User: The target is UPF0346 protein LAR_0745 from Limosilactobacillus reuteri subsp. reuteri: MRMSFYQFLMTQRNPNSADEVQQFANNAFFDTTFPKHSEDFDEISHYLEENADYLPSMTIFDEAWQRYIDAMN

The starting design is an 89-residue minibinder: MSLEEIKRISKKEAGEVFEKRGVEITDEQLQNLIEEFFNLELGPDELFFELEGNILFVVAFAQKYALFAEFDLDDVENPDVDVFELAPN

Co-folded model of the target and the binder:
């Protein structure tokens, strides 16, 4: 049983952090249309490009994804 | 007859949604689930709810644990629950 990317991202929330991935997590919490069950990079990437006004750069998503993959091993 | 509105709601609001839909045990079940899981060690540091269409999402965090639960409002006695032990570092 593995975490989805959304579930991982919610574990990274930290309202007091300057870390851009943790700020992404903070903002994604309020994105009620986020694909909560997806483990597919391309699906989430396309979603974020089209829907995530709160994400300043896709570079932040790339870093968040790398952290997710590293955590899942 | 579409329930496509997505809302971020509080624990109290979630209980009211279940009550208005005539579901008898949702707030109590939800509270018991969270209390049994976290009462073994600690209460949750964070607890929040989100209603998306007919699915109530519950997210709770306590120290090294994360709980994610999904209640189908038409079948609230059978939530889909994921619990993860988070690495401390």
């Amino acid at each position: 049983m593995r975490m989805s990317f959304y579930q991982f991202l919610m574990t990274q929330r930290n309202p007091n952090s300057a870390d851009e991935v943790q700020q992404f997590a903070n903002n994604a919490f309020f994105d009620t249309t986020f694909p909560k069950h997806s483990e597919d990079f391309d699906e989430i990437s396309h979603y974020l490009e089209e829907n995530a006004d709160y994400l300043p750069s896709m570079t932040i998503f790339d870093e968040a994804w790398q952290r997710y993959i590293d955590a899942m091993n | 007859m579409s329930l496509e509105e997505i809302k971020r709601i509080s624990k109290k609001e979630a209980g009211e949604v279940f009550e208005k839909r005539g579901v008898e045990i949702t707030d109590e079940q939800l509270q018991n689930l969270i209390e049994e899981f976290f009462n073994l060690e600690l209460g949750p540091d964070e607890l929040f709810f989100e209603l998306e269409g007919n699915i109530l999402f519950v997210v709770a965090f306590a120290q090294k644990y994360a709980l994610f639960a999904e209640f189908d409002l038409d079948d609230v006695e059978n939530p889909d629950v994921d619990v993860f032990e988070l690495a401390p570092n």

Where does it sit on the target?

Advisor: The site includes the target's helical residues Y6, Q7, M10, T11 and F29, and its loop residues R13, T32, K36 and H37. The binder covers it mainly with side chains from its strands. All structures and outcomes here come from computation, and none has been checked by experiment.

User: Each step builds on the current lead, the best design so far. Is binding better after D82S, or not?

Advisor: Not better; it is predicted to be about the same. D82, on the binder's fourth strand, hydrogen bonds to target Q7. The serine variant cannot be placed reliably, so whether anything replaces that bond is unclear. The starting design remains the current lead.

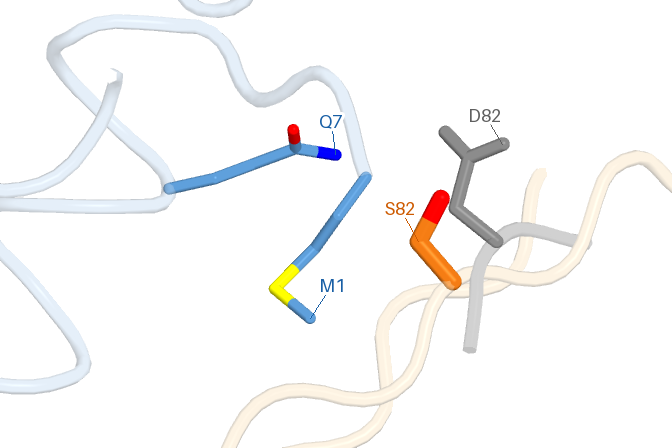
D82S is shown with target M1 and Q7, the old side chain in gray, the new one in orange and the target residues in blue. In every panel, a dashed line is a polar contact in that particular model; the discussion ignores those that don't recur across predictions.

User: State whether R21E with F48K is favourable or unfavourable for binding.

Advisor: Favourable, by prediction. On the binder's first strand, F48 rests against target F29. Lysine keeps that contact and adds hydrogen bonds to target Y6 and the F29 backbone, as suits a long chain with a polar tip. Binder R8 loses its bond to that backbone, while the binder's D45 backbone gains one to target R13. Position 21, in the binder's first helix, has no lasting contact either way. K48 seems the likelier cause, but the mutations are not separated, and both carry forward.

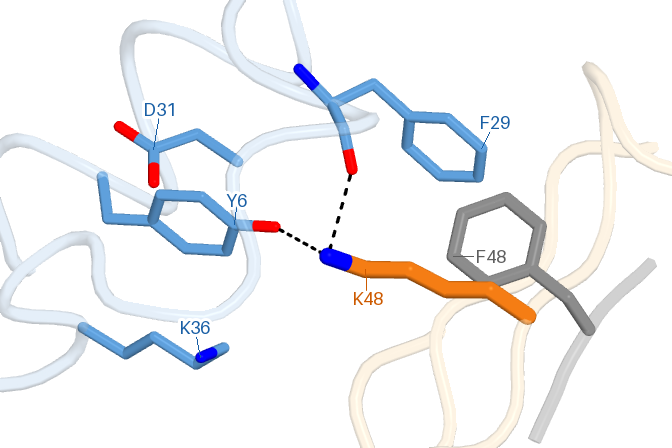
F48K is shown with target Y6, F29, D31 and K36, the old binder overlaid on the new pose.

User: Should G43E with P44S be avoided?

Advisor: Not necessarily; the pair is predicted to be neutral. Binder P44 only grazes target F29 and F30, and neither new loop residue holds a contact. Nearby, binder D45 gains a salt bridge to target R13 and packing against R13 and F29, with no net benefit. Neither mutation is kept.

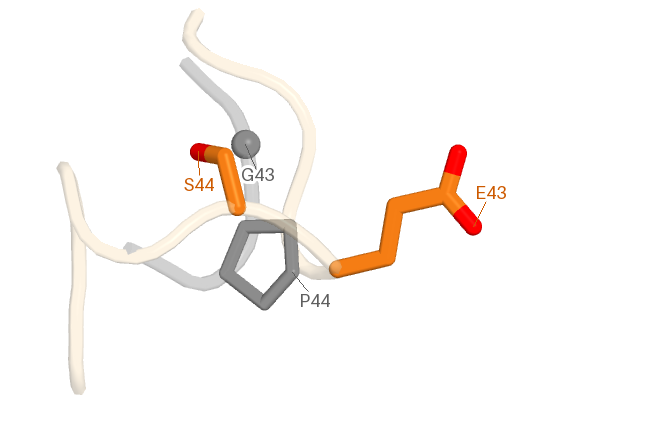
G43E and P44S are shown, with no target residue near enough to draw.

User: Does F68N compromise recognition of the target?

Advisor: Yes, predicted recognition is severely compromised. F68, on the binder's third strand, lies against target Q7 and M10. Small, polar asparagine probably cannot replace a ring against methionine, though the variant gives no dependable pose to confirm this. F68 stays.

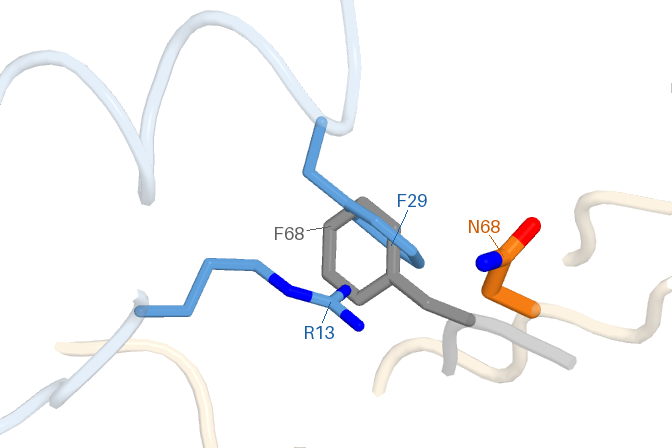
F68N is shown with target R13 and F29, the old binder overlaid on the new pose.

User: Tell me if F57W compromises binding.

Advisor: It probably does, the prediction suggests. Either ring on the binder's second strand contacts target Y6 and K36. With tryptophan, binder A87 gains contact with target Q12, but binder K48 loses its bond to Y6, and binder K20 approaches the similarly charged target R2. The larger ring may disturb the fit, and it is not kept.

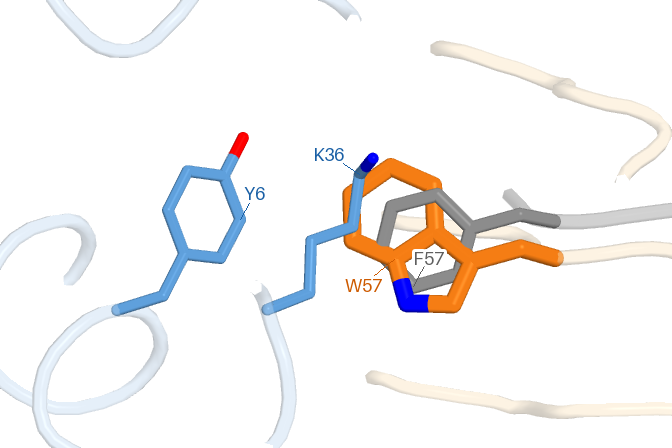
F57W is shown with target Y6 and K36.

User: Is binding better after E50R with F84N, or not?

Advisor: It isn't; predicted binding is far worse. Binder E50 touches target T32 and forms a salt bridge with K36, while binder F84 covers target M1, M3 and Q7. The variant has no trustworthy placement. Arginine could repel K36, and asparagine could forfeit the methionine packing, so either may be responsible. The current lead stands.

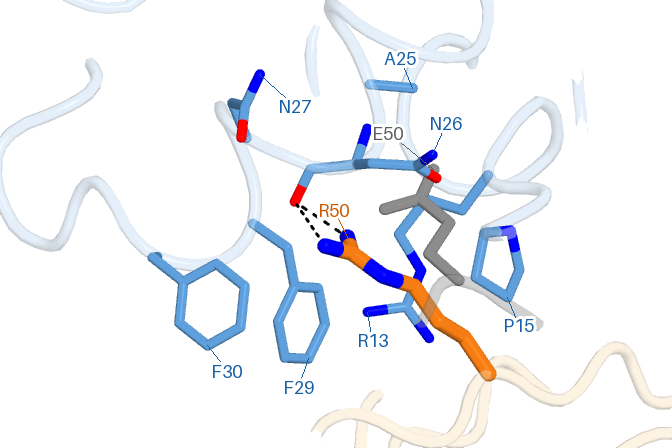
E50R is shown with target R13, P15, A25, N26, N27, F29 and F30, the old binder overlaid on the new pose.

User: State whether K48W with F61M is favourable or unfavourable for binding.

Advisor: Unfavourable, as modelled. Tryptophan lacks the flexible amine that binder K48 offers to target Y6 and the F29 backbone. F61M removes a second-strand ring that meets target M10, R13 and F29. Either loss could matter, but the new arrangement is uncertain. Both mutations are dropped.

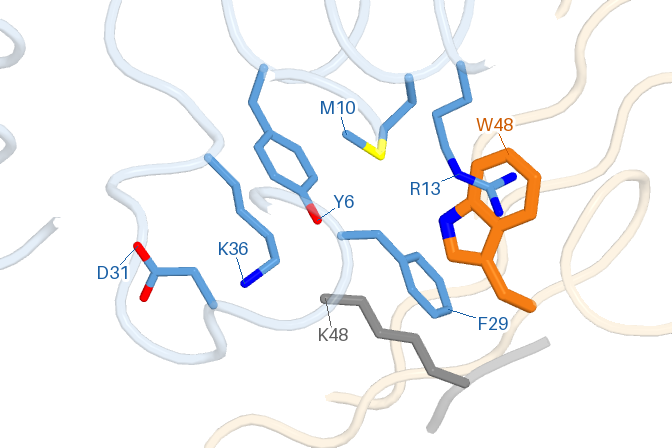
K48W is shown with target Y6, M10, R13, F29, D31 and K36.

User: Should E46H be avoided?

Advisor: No, it boosts predicted binding greatly. Binder loop residue E46 forms a salt bridge with target R13, whereas histidine makes no persistent contact. Elsewhere, binder F68 gains packing against target Y6. These contacts do not readily explain so large a gain. The variant becomes the current lead.

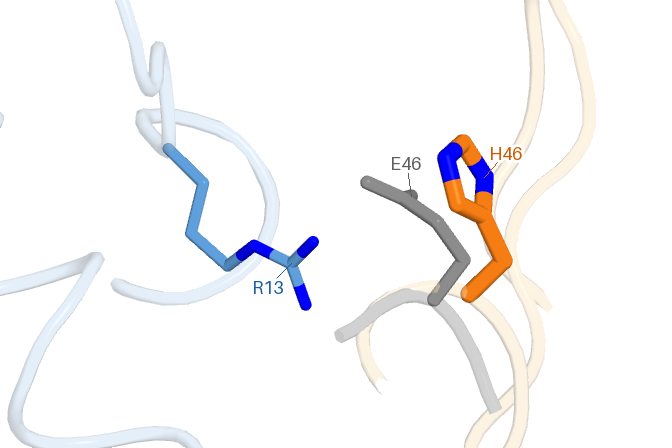
E46H is shown with target R13.

User: Does A87Q compromise recognition of the target?

Advisor: Probably, according to the prediction. Binder loop residue A87 sits against target Q12 and bonds backbone to backbone with T11. Glutamine loses that bond and only brushes Q12. Binder D45 and N89 gain contacts with target F30 and N14 respectively, but binder F57 and F68 both leave target Y6. Alanine may allow a closer approach, and it stays.

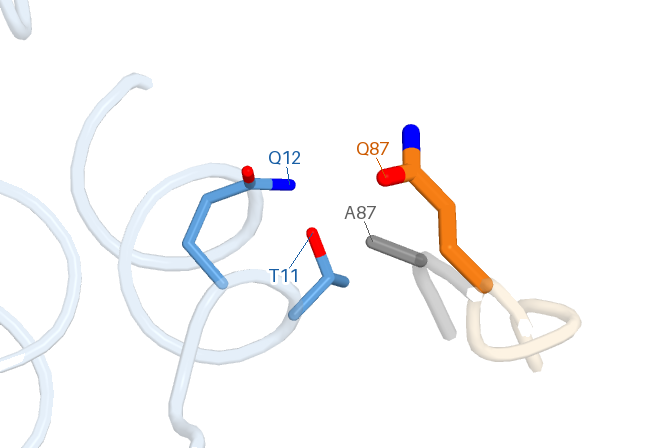
A87Q is shown with target T11 and Q12.

User: Tell me if D45V compromises binding.

Advisor: Yes, predicted binding is badly compromised. Binder D45 bonds to target R13 through its backbone, and the valine variant yields no reliable structure for the complex. Valine branches close to the backbone and may resist the loop shape that this bond needs. It is not kept.

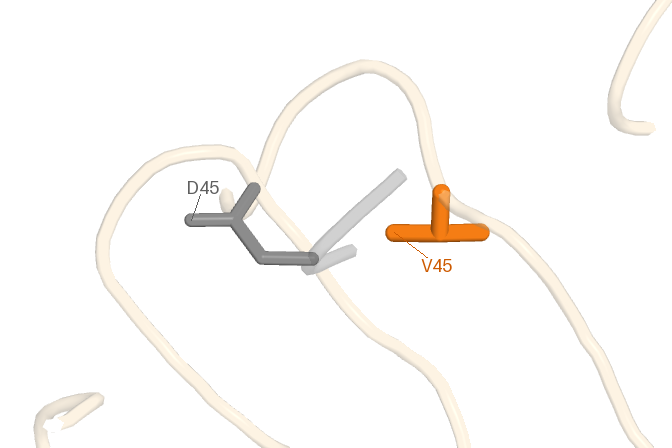
D45V is shown with the old binder overlaid on the new pose and no target residue near enough to draw.

User: Is binding better after N89Q, or not?

Advisor: Better, yes, and by a wide predicted margin. N89, the binder's last residue, hardly reaches target N14. Glutamine settles against N14 and hydrogen bonds to the target's R13 backbone, plausibly because its extra methylene carries the amide farther. Q89 joins the current lead.

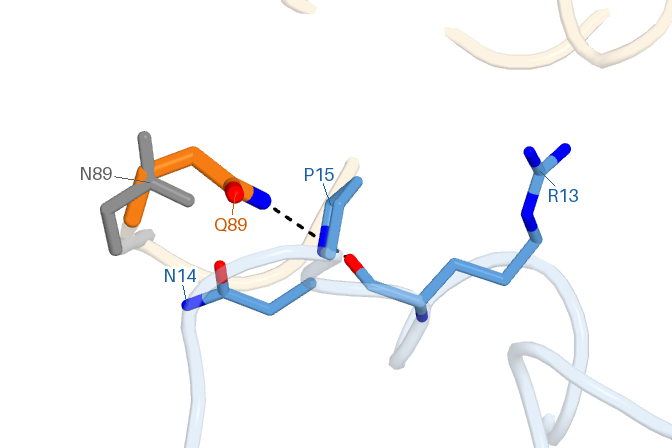
N89Q is shown with target R13, N14 and P15.

User: State whether K48F with E50S is favourable or unfavourable for binding.

Advisor: Strongly unfavourable, by prediction. The binder gives up the amine that bonds to target Y6 and F29, along with the carboxylate that pairs with target K36. Losing these polar links probably explains the drop, though the pose is unresolved and neither mutation can be blamed alone. K48 and E50 stay.

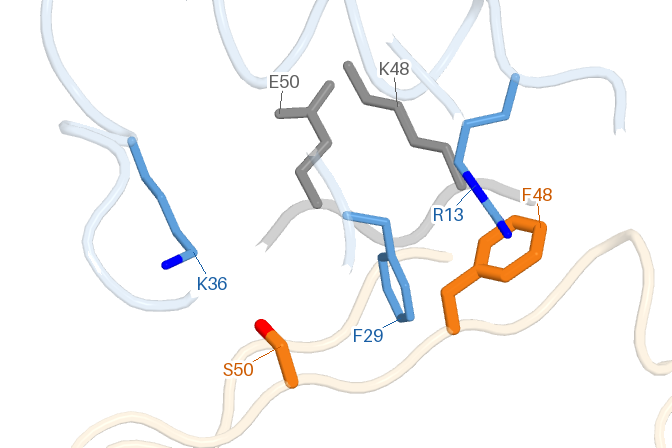
K48F and E50S are shown with target R13, F29 and K36, the old binder overlaid on the new pose.

User: Should D45G with E70D be avoided?

Advisor: No, the pair boosts computed binding. Binder G45 keeps the backbone bond to target R13 but loses aspartate's contact with target F30. On the binder's third strand, D70 bonds to target H37 as E70 does. No new contact explains the gain. Glycine may accommodate a loop shape that aspartate tolerates and valine resists, or the shorter acid may fit H37 better. Both mutations carry forward.

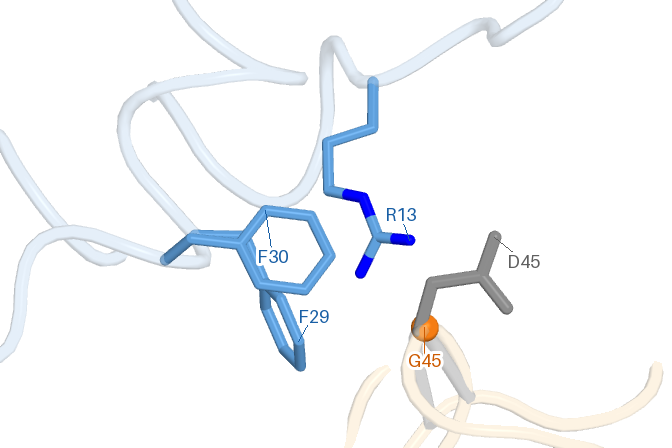
D45G is shown with target R13, F29 and F30.

User: Does F57E with F68L compromise recognition of the target?

Advisor: Yes, modelled recognition falls sharply. Together these binder rings cover target Y6, Q7, M10 and K36. The variant cannot be positioned with confidence, but putting a charge and a smaller side chain in their place likely breaks up that packing. Their separate effects are unknown, and both rings stay.

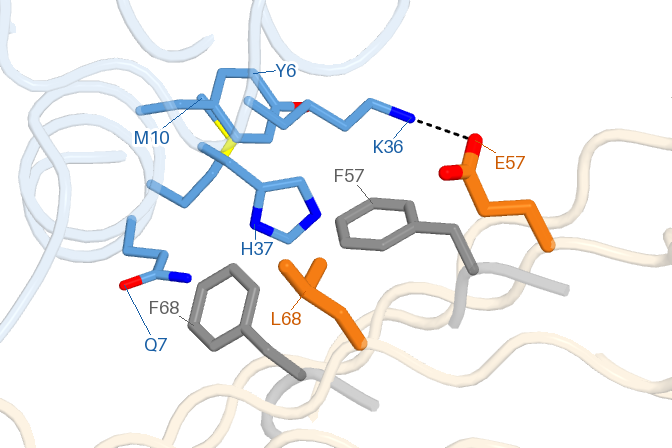
F57E and F68L are shown with target Y6, Q7, M10, K36 and H37.

User: Tell me if A87Y compromises binding.

Advisor: Yes, binding is expected to be far weaker. Tyrosine lies against target Q12, R13, N14 and Q22 and hydrogen bonds to them, and binder contacts with target M1 and T11 appear elsewhere. However, alanine's backbone bond to T11 disappears, and binder V59, F61 and F68 lose target F29, M10 and Y6 respectively. The bulky ring seems to win contacts at the edge by unseating the central strands. A87 stays.

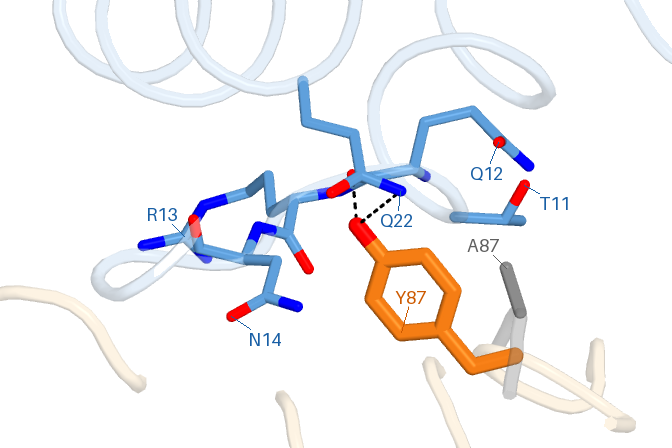
A87Y is shown with target T11, Q12, R13, N14 and Q22.

User: Is binding better after Q89N, or not?

Advisor: No, it is predicted to be worse. In the current lead, Q89 both hydrogen bonds to target N14 and rests against it. Asparagine keeps only the bond, and binder F68 slips off target Y6. This reversal again suggests that reach matters, and Q89 stays.

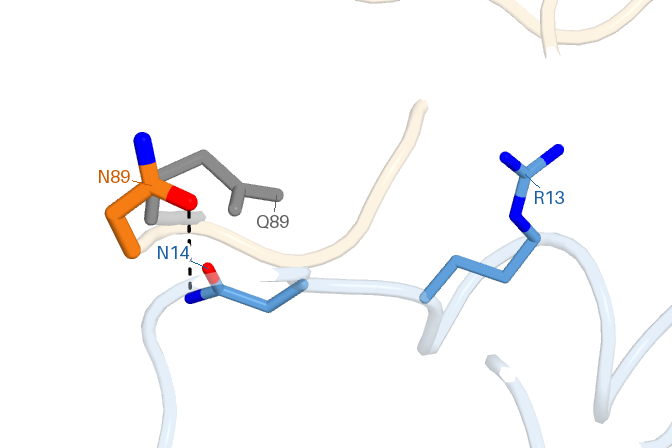
Q89N is shown with target R13 and N14.

User: State whether D70H is favourable or unfavourable for binding.

Advisor: Unfavourable, as computed. Histidine touches target H37 without the hydrogen bond that either acid makes. Binder E21 gains contact with target M1, while binder F68 loses target Y6. A carboxylate appears to be the better partner for H37, and D70 stays.

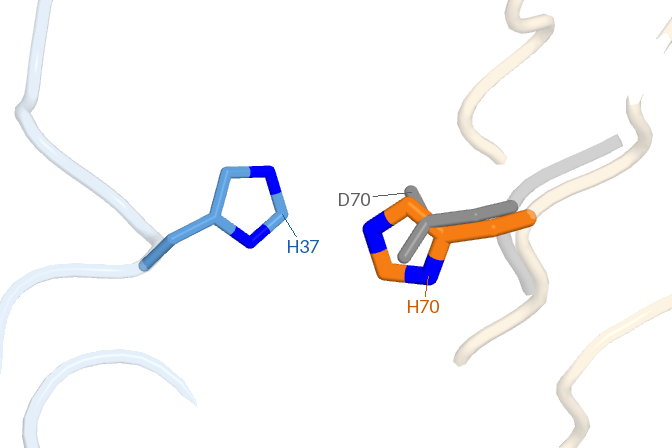
D70H is shown with target H37.

User: Which design comes out best overall?

Advisor: The one carrying R21E, D45G, E46H, F48K, E70D and N89Q. It is predicted to bind far better than the start, with a confidently modelled interface.

Its sequence is: MSLEEIKRISKKEAGEVFEKEGVEITDEQLQNLIEEFFNLELGPGHLKFELEGNILFVVAFAQKYALFADFDLDDVENPDVDVFELAPQ

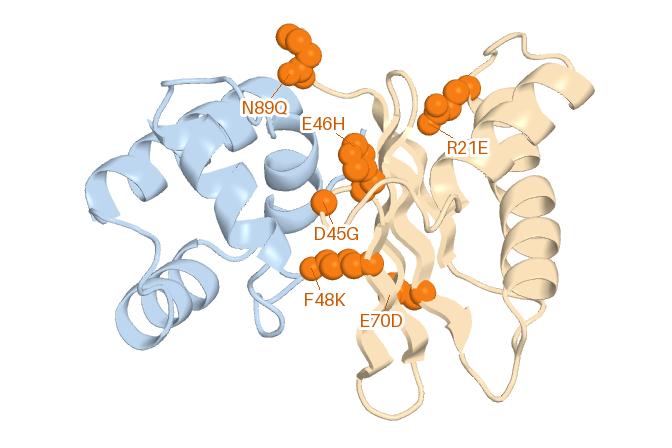
The whole final complex is shown with the target in pale blue, the binder in pale orange and the side chains that differ from the start as orange spheres.

User: What does this target want from a binder?

Advisor: The predictions favour a hydrophobic strand face, with binder F57, V59, F61 and F68 over target Y6, M10 and F29, and binder F84 against target M1 and M3. Contact between F68 and Y6 often tracks with better outcomes, though it may only signal a good fit.

Around that face, they favour matched polar groups on the binder: lysine at 48 for target Y6 and the F29 backbone, glutamate at 50 for target K36, an acid at 70 for target H37, and glutamine at 89 for target N14. In the binder's loops, they favour glycine at 45 and alanine at 87, which bond through the backbone, and histidine over glutamate at 46. The preferences at binder positions 48, 50, 61 and 84, and for glycine at 45, rest on paired mutations, and V59 is never varied.

The predictions argue against valine at binder position 45, a small polar residue at 68, histidine at 70, bulk at 87 and probably a larger ring at 57. Extra contacts at the edge do not appear to make up for lost packing at the centre.